A nanobody against an LprI-like domain from Sphingomonas

The surface this nanobody covers is built from helices, with charged side chains surrounding a hydrophobic patch. It belongs to a lysozyme inhibitor LprI-like N-terminal domain-containing protein from Sphingomonas.

The target sequence: MDYRQCLCKVEKRADAEMVSQWRLTLAGLRKEDAENRREKANKPILVAGLLDSQRAWLKYRDAECNMVSSQAAGGTGYGELGAECSITLTRHRTEILRRRVDGLVRYLR

The starting nanobody: QVQLQESGGGLVQPGGSLRLSCAASGTDYRFDLAGWYRQAPGKERELVASITRDDTTTYAESVEGRFTISRDNVKNTLYLQMNSLKPEDTAMYYCRDEYFDSWGQGTQVTVSS

The two are predicted to dock like this:
Amino acid sequence: MDYRQCLCKVEKRADAEMVSQWRLTLAGLRKEDAENRREKANKPILVAGLLDSQRAWLKYRDAECNMVSSQAAGGTGYGELGAECSITLTRHRTEILRRRVDGLVRYLR
Amino acid sequence: QVQLQESGGGLVQPGGSLRLSCAASGTDYRFDLAGWYRQAPGKERELVASITRDDTTTYAESVEGRFTISRDNVKNTLYLQMNSLKPEDTAMYYCRDEYFDSWGQGTQVTVSS
């Protein structure tokens, strides 16, 4: 079995899981924004912040995992370290996205 | 912000084909989660096809086997190849980038004899 082929499949699955959670999180925050509008609450628009954070995170993941790959350049594990970096960061991001609509994410009130 | 511009719509006979294009403008842009939607008169906008960063595609049942979504990362262009068109495919077609929550202006596809 080719380890790089296995990493490619795991990376695809991690991205798919993030996409699934992203759609749930976006829908949930849209509902919250709509509720805040109906109640005329003076709160920031949550969807705008979510979109900004996701775009920034994508750029961060690419830069960080390129750095990981660059430090390994010339070694036999060059592409593998970059893929492992991407998998790790994407799984962490998925958990962050999940917590935004689970009721587990709270600000100290 | 990203600006999305659709093209390639038009009038076509049943059984015909069209290829829609969606050009994205902006620096440092890529389609990481994008798709095509359509809206027929009097109906809600519906997802037709989507594609992820890793080229995983999803299609509405009504178009599966007839439509193909693809992307050219060099040209920053999203495509929808539409084959075996039916009158029921008549709609305004929109491209969307889910991570920017951005929509194009739409391009009309009309399938009529």

Numbering runs sequentially along each chain, not by an antibody scheme. All structures and binding outcomes here are computed predictions, and none comes from an assay. Each round edits the running best, initially the starting nanobody, and is compared with it.

We begin with p.Tyr99Asp in CDR3. The binder's tyrosine rests against target Trp22, Gln54 and Leu58, with a backbone hydrogen bond to target Arg55. The variant is a far poorer predicted binder and has no reliable placement on the target. A short, charged side chain probably cannot replace a ring on this largely hydrophobic patch.

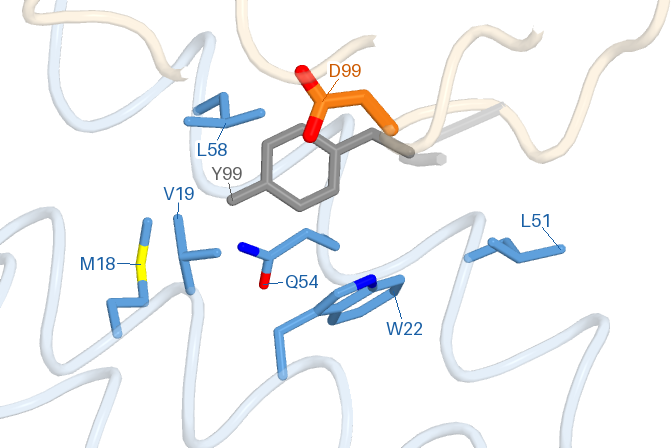
The edit p.Tyr99Asp overlaid on the earlier pose near target Trp22, Gln54 and Leu58, with the old side chain gray, the new one orange and target residues blue. These views use one predicted model apiece and draw its polar contacts as dashes; only those that persist from model to model count as bonds in the text.

Round two moves next door with p.Phe100Thr, replacing a ring that lies against target Arg55. This is an equally good predicted binder, or nearly so, and is not kept. Threonine only grazes Arg55, while binder Asp54 gains a salt bridge to target Arg61. The ring seems dispensable, perhaps because other contacts adjust.

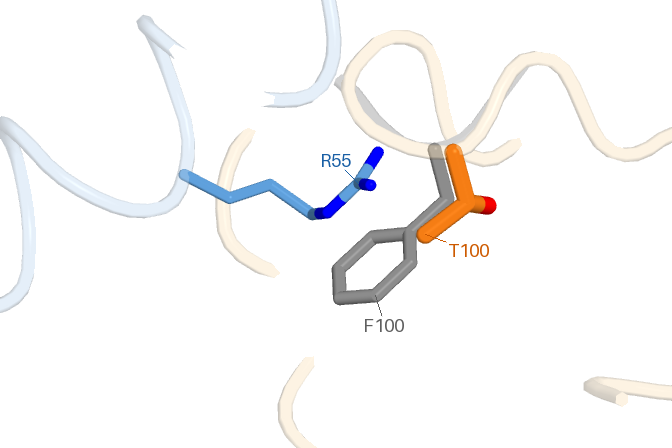
The edit p.Phe100Thr beside target Arg55.

Round three combines p.Arg96His, p.Glu98Gln and p.Phe100Trp. In the binder, Arg96 sits near the like-charged target Arg30, Glu98 forms a salt bridge with target Arg23, and Phe100 touches target Arg55. We get a much poorer predicted binder, with no dependable pose. Losing the salt bridge may outweigh any relief of repulsion, though the edits cannot be separated.

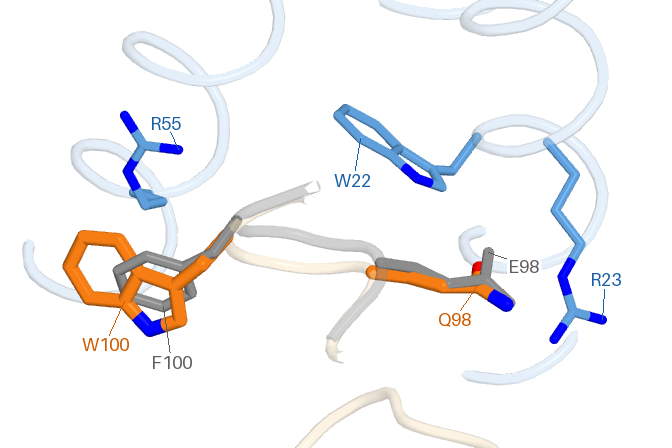
The edits p.Phe100Trp and p.Glu98Gln on the earlier pose, with target Trp22, Arg23 and Arg55.

In CDR2, round four tries p.Ser50Leu and p.Arg53Tyr. The serine brushes target Arg23; the arginine pairs with target Asp62, close to target Arg61. The outcome is a far poorer predicted binder whose position is uncertain. Added bulk or the missing charge could be responsible.

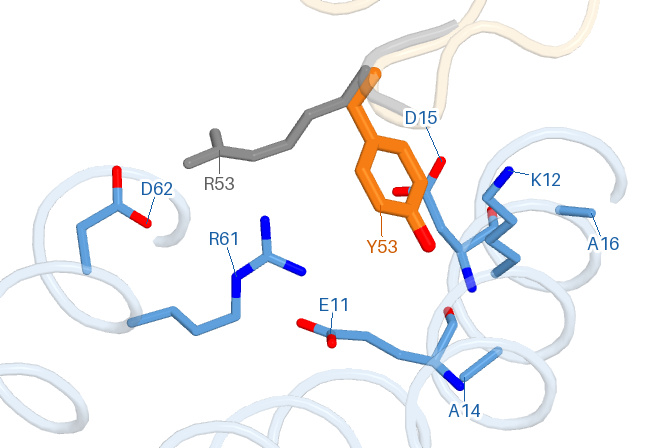
The edit p.Arg53Tyr on the earlier pose, near target Asp15, Arg61 and Asp62.

Round five brings p.Leu33Trp, p.Thr52Phe and p.Tyr99Lys. The leucine, in CDR1, leans on target Val19, the threonine skims target Asp15 and Val19, and the tyrosine covers the patch at target Trp22. This design is a much poorer predicted binder, without a convincing complex. The new rings may crowd Val19, and lysine puts charge on a nonpolar surface.

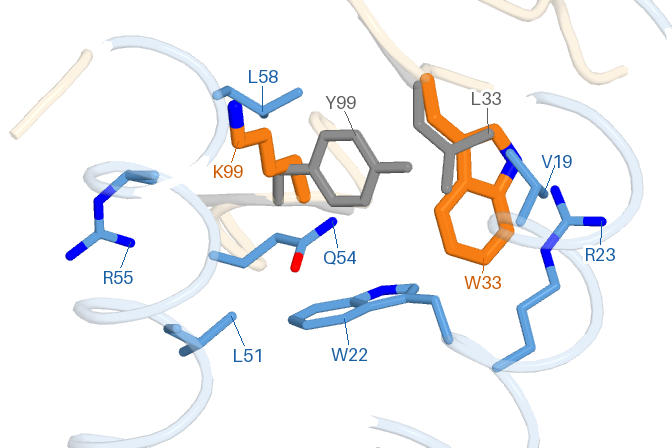
The edits p.Tyr99Lys and p.Leu33Trp on the earlier pose, by target Val19, Trp22 and Leu58.

Round six makes p.Arg30Lys, p.Ser50Asn and p.Phe100Thr. The binder's Arg30 has no stable partner, its Ser50 brushes target Arg23, and its Phe100 meets target Arg55. Together they give a better predicted binder, the new running best. Lys30 forms a salt bridge with target Asp62, Asn50 and Thr100 keep similar contacts, and Tyr99 loses its backbone hydrogen bond. Since threonine alone changed little, the new bridge is a plausible but unproven cause.

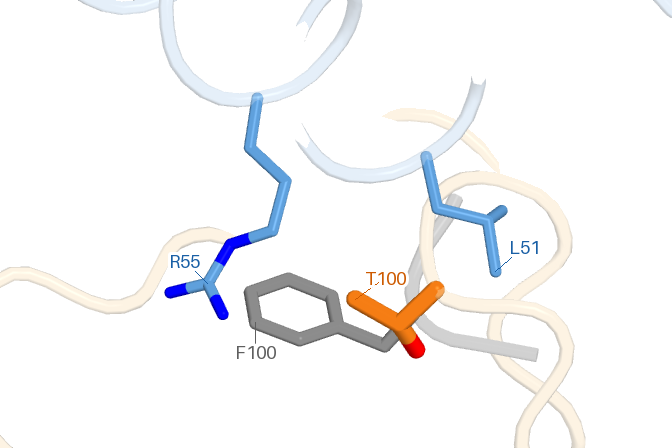
The edit p.Phe100Thr with target Leu51 and Arg55.

Next come p.Asp28Tyr, p.Tyr99Ile and p.Thr100Ser. The aspartate hardly reaches target Lys59, the tyrosine lies on target Trp22, Gln54 and Leu58, and the threonine contacts target Arg55. The variant is a far poorer predicted binder and cannot be placed reliably. Isoleucine is hydrophobic but may lack the ring's breadth.

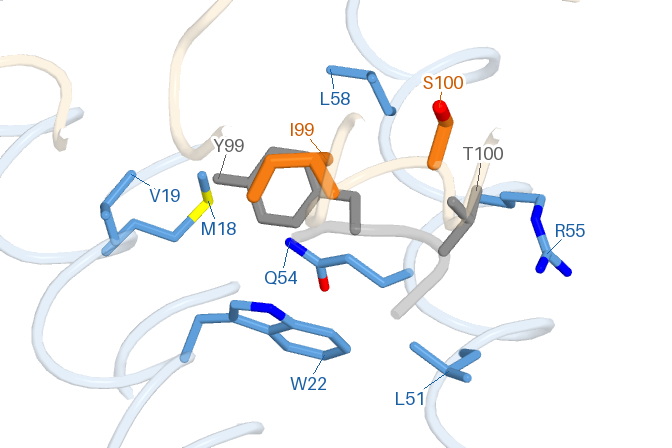
The edits p.Tyr99Ile and p.Thr100Ser near target Trp22, Arg55 and Leu58.

Round eight tests p.Tyr29Phe, p.Leu33Ile and p.Glu98Asn. The tyrosine grazes target Arg55 and the leucine touches target Val19, while the glutamate bridges to target Arg23 and makes a backbone hydrogen bond to target Trp22. A much poorer predicted binder results, with no settled pose. The lost negative charge is one suspect, and the altered branching at binder position 33 another.

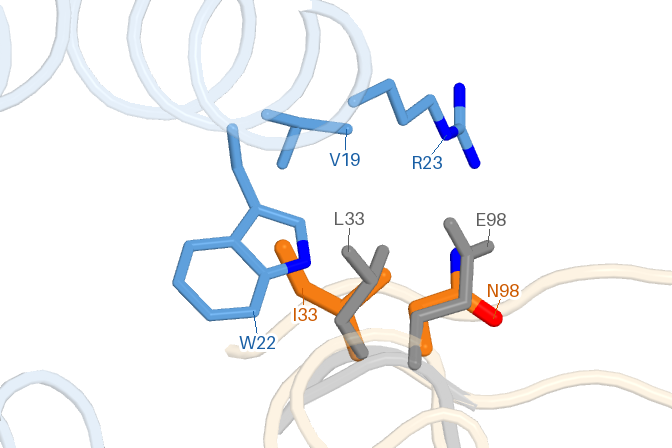
The edits p.Glu98Asn and p.Leu33Ile on the earlier pose, with target Val19, Trp22 and Arg23.

Round nine pairs p.Thr52Asn, at a light contact with target Asp15, with p.Tyr99Leu, over target Trp22 and Leu58. It yields a far poorer predicted binder, its placement unresolved. If the leucine is the cause, hydrophobicity alone is not enough on this patch.

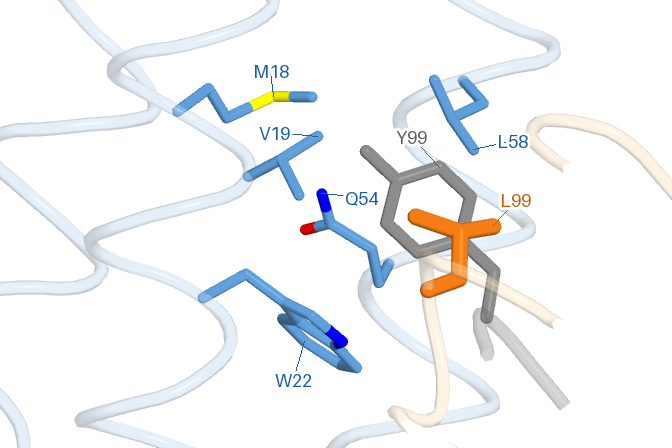
The edit p.Tyr99Leu among target Met18, Trp22, Gln54 and Leu58.

Round ten introduces p.Asp32Trp, p.Asp54Phe and p.Thr56Asp. Binder Asp32 skims target Leu58, and Thr56 skims target Lys12. Binder Asp54 lies against that lysine, hydrogen-bonded through backbone, near the like-charged target Asp15. This is a comparable predicted binder, so the running best stands. The tryptophan settles on Leu58 and the phenylalanine on target Glu11, Lys12 and Asp15, but binder Lys30 loses its salt bridge. Gains and losses may cancel.

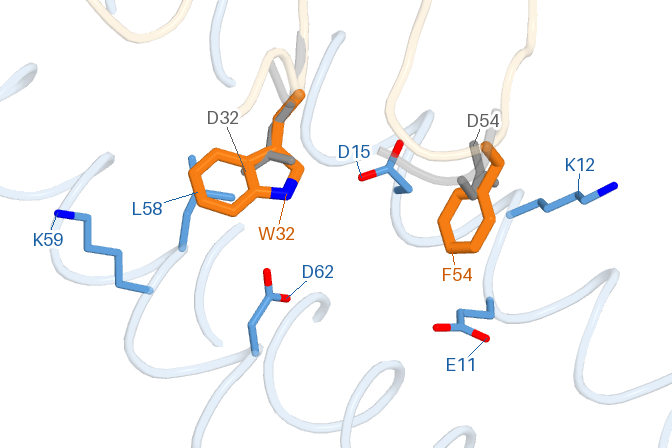
The edits p.Asp54Phe and p.Asp32Trp with target Glu11, Lys12, Asp15 and Leu58.

In round eleven we have p.Lys30Arg and p.Asp101Glu. The lysine pairs with target Asp62; the aspartate pairs with target Arg30 and touches target Leu51. The design is a much poorer predicted binder, lacking a trustworthy pose. Both charges are preserved, so side-chain length or shape probably matters at one or both sites.

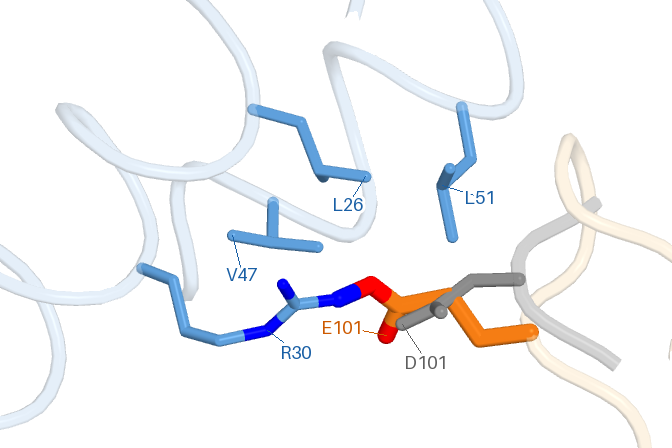
The edit p.Asp101Glu near target Arg30 and Leu51.

Round twelve is p.Asp54Ser alone, changing the binder aspartate that touches target Lys12 and faces target Asp15. It is a better predicted binder and becomes the running best. Serine keeps the Lys12 contact and hydrogen-bonds to Asp15, as binder Thr52 now does too. A repulsion has apparently given way to hydroxyl groups that suit a carboxylate.

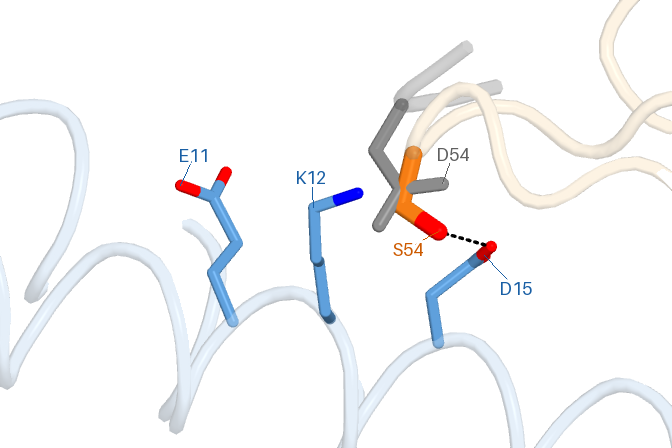
The edit p.Asp54Ser with target Glu11, Lys12 and Asp15.

Round thirteen applies p.Asp32Met, near the like-charged target Asp62, and p.Thr52His, at the hydrogen bond to target Asp15. Out comes a far poorer predicted binder, with no clear docking position. Histidine may be too large to preserve that bond, though the methionine could also contribute.

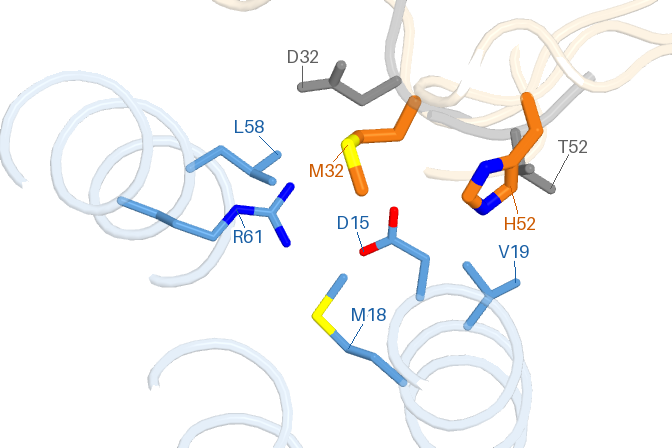
The edits p.Thr52His and p.Asp32Met by target Asp15, Val19, Leu58 and Arg61.

Round fourteen joins p.Asn50Met, which replaces a faint contact with target Arg23, to p.Ser54Ala, where serine hydrogen-bonds with target Lys12 and Asp15. This makes a much poorer predicted binder. Methionine lies against Arg23 and alanine against Asp15, but the serine's hydrogen bonds vanish, as does binder Lys30's salt bridge. The new nonpolar contacts seem not to repay the polar losses.

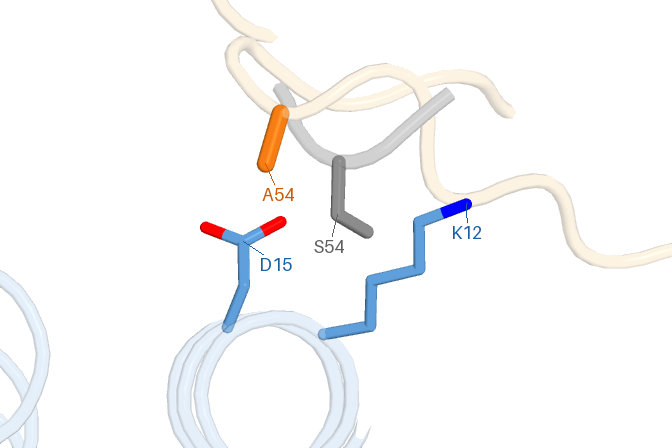
The edit p.Ser54Ala beside target Lys12 and Asp15.

Round fifteen makes p.Arg53Lys and p.Thr100Tyr. The arginine bridges to target Asp62 near target Arg61, and the threonine touches target Arg55. The pair gives a better predicted binder and is carried forward. Lys53 gives up the bridge and rests on Arg61, which now pairs with binder Asp32. Tyr100 lies on Arg55 and adds a backbone hydrogen bond to it, while binder Tyr99 reaches target Met18. Either edit could drive this seemingly closer fit.

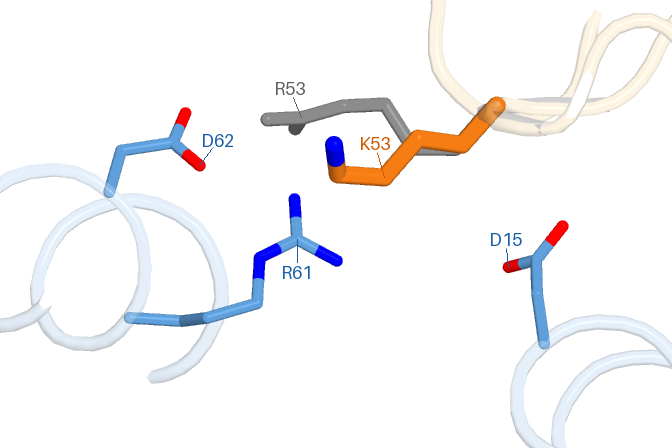
The edit p.Arg53Lys with target Asp15, Arg61 and Asp62.

For round sixteen, the edits are p.Leu33Val, p.Ser54Asp and p.Glu98Thr, at contacts with target Val19, Asp15 and Arg23 respectively. The result is a far poorer predicted binder with an undetermined pose. Restoring the aspartate presumably revives its repulsion, while the other edits shorten a hydrophobic side chain and remove a salt bridge.

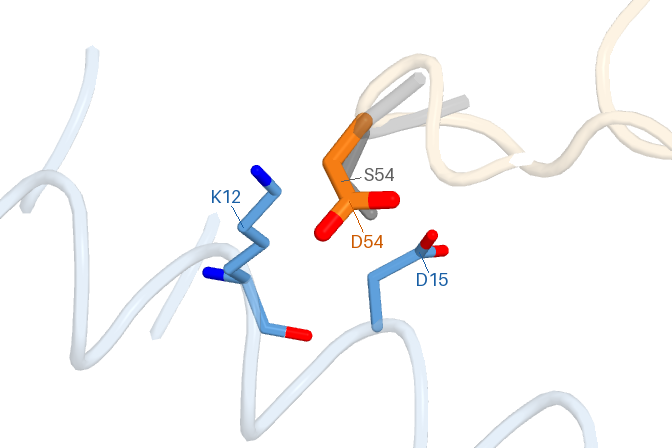
The edit p.Ser54Asp on the earlier pose, beside target Lys12 and Asp15.

Round seventeen tries p.Leu33Phe, p.Thr56Phe and p.Tyr100Trp, where the old residues touch target Val19, graze target Lys12 and lie on target Arg55. It is a much poorer predicted binder. The new rings all find partners: target Val19 and Trp22, Ala16, and Arg55 respectively. However, binder Asp32 loses target Arg61 and binder Tyr99 loses target Met18, suggesting that the bulk shifts the interface.

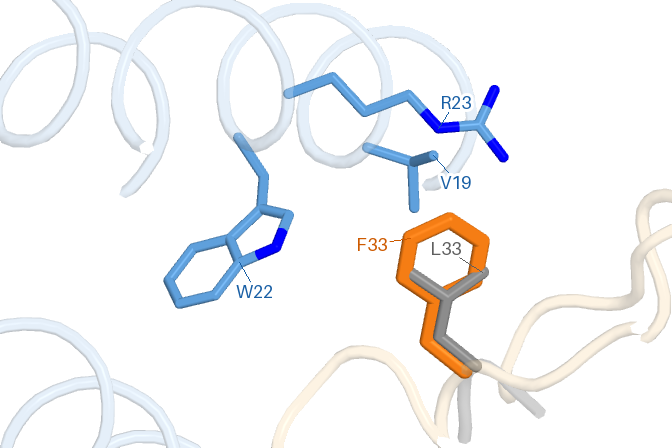
The edit p.Leu33Phe with target Val19, Trp22 and Arg23.

Round eighteen combines p.Asp28Arg, on the fringe by target Lys59, with p.Thr52Lys, at the hydrogen bond to target Asp15. We obtain a far poorer predicted binder that cannot be positioned with confidence. Lysine complements Asp15 in charge but may be too long, and arginine could repel Lys59.

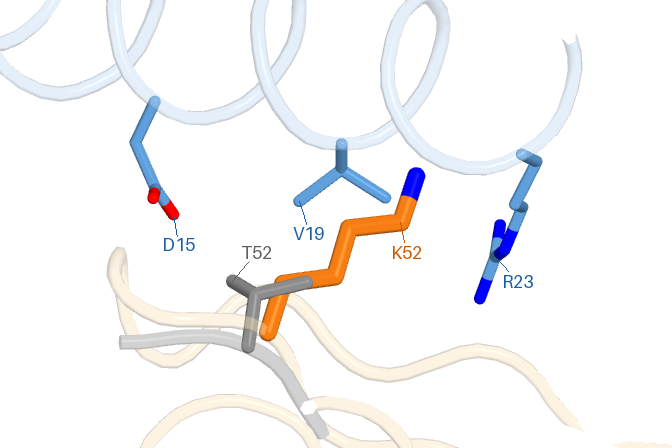
The edit p.Thr52Lys on the earlier pose, near target Asp15, Val19 and Arg23.

Round nineteen brings p.Asp32Gly, p.Leu33Met and p.Tyr100Phe. The aspartate pairs with target Arg61, the leucine meets target Val19, and the tyrosine lies along target Arg55. The variant is a much poorer predicted binder, with no firm pose. Phenylalanine was accommodated at the start, so the lost bridge or a looser CDR1 seems the likelier cause.

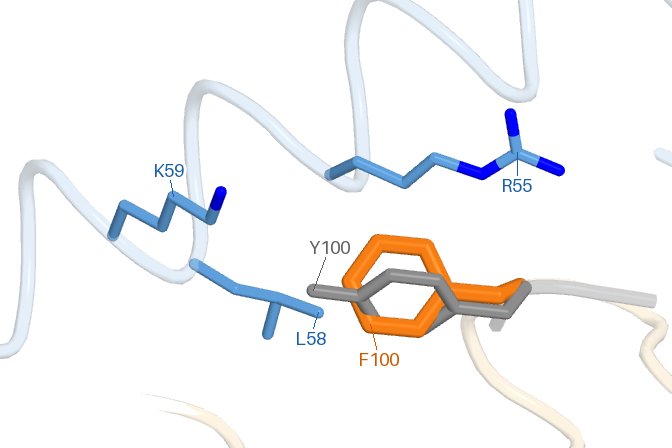
The edit p.Tyr100Phe on the earlier pose, with target Arg55, Leu58 and Lys59.

The overall best comes from round fifteen. It is a far better predicted binder than the start, with a confidently modelled interface, and carries p.Arg30Lys, p.Ser50Asn, p.Arg53Lys, p.Asp54Ser and p.Phe100Tyr.

Its sequence: QVQLQESGGGLVQPGGSLRLSCAASGTDYKFDLAGWYRQAPGKERELVANITKSDTTTYAESVEGRFTISRDNVKNTLYLQMNSLKPEDTAMYYCRDEYYDSWGQGTQVTVSS

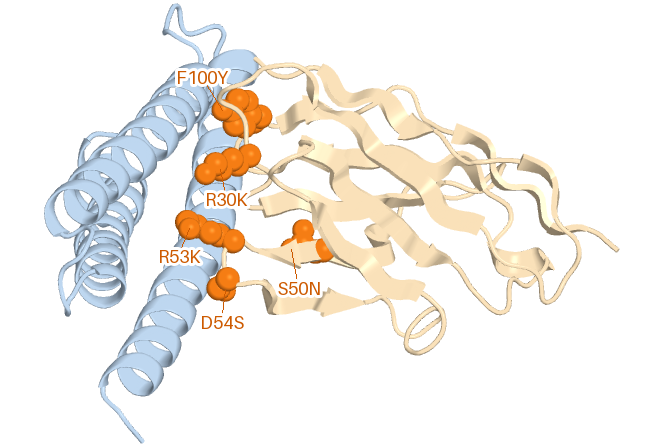
The final complex, target pale blue and binder pale orange, with side chains that differ from the start as orange spheres.

So what does this target want? The predictions favor a broad ring at binder position 99, where tyrosine covers target Met18, Trp22, Gln54 and Leu58, with Leu33 nearby on target Val19. They favor small hydroxyl side chains, Thr52 and Ser54, facing target Asp15. The target's arginines are met by binder acids: Asp32 for Arg61, Glu98 for Arg23 and Asp101 for Arg30. Binder Asn50 also hydrogen-bonds to Arg23, Lys53 rests on Arg61, and Tyr100 lies on Arg55, although position 100 tolerates threonine. Binder Lys30 is retained, but its salt bridge is not among the final contacts.

The clearest things to avoid, each tested alone, are aspartate at binder positions 99 and 54. Designs that replace Leu33, enlarge Thr52 or neutralize Glu98 are also consistently poorer predicted binders, but those edits always come with others, so the case against each is less certain.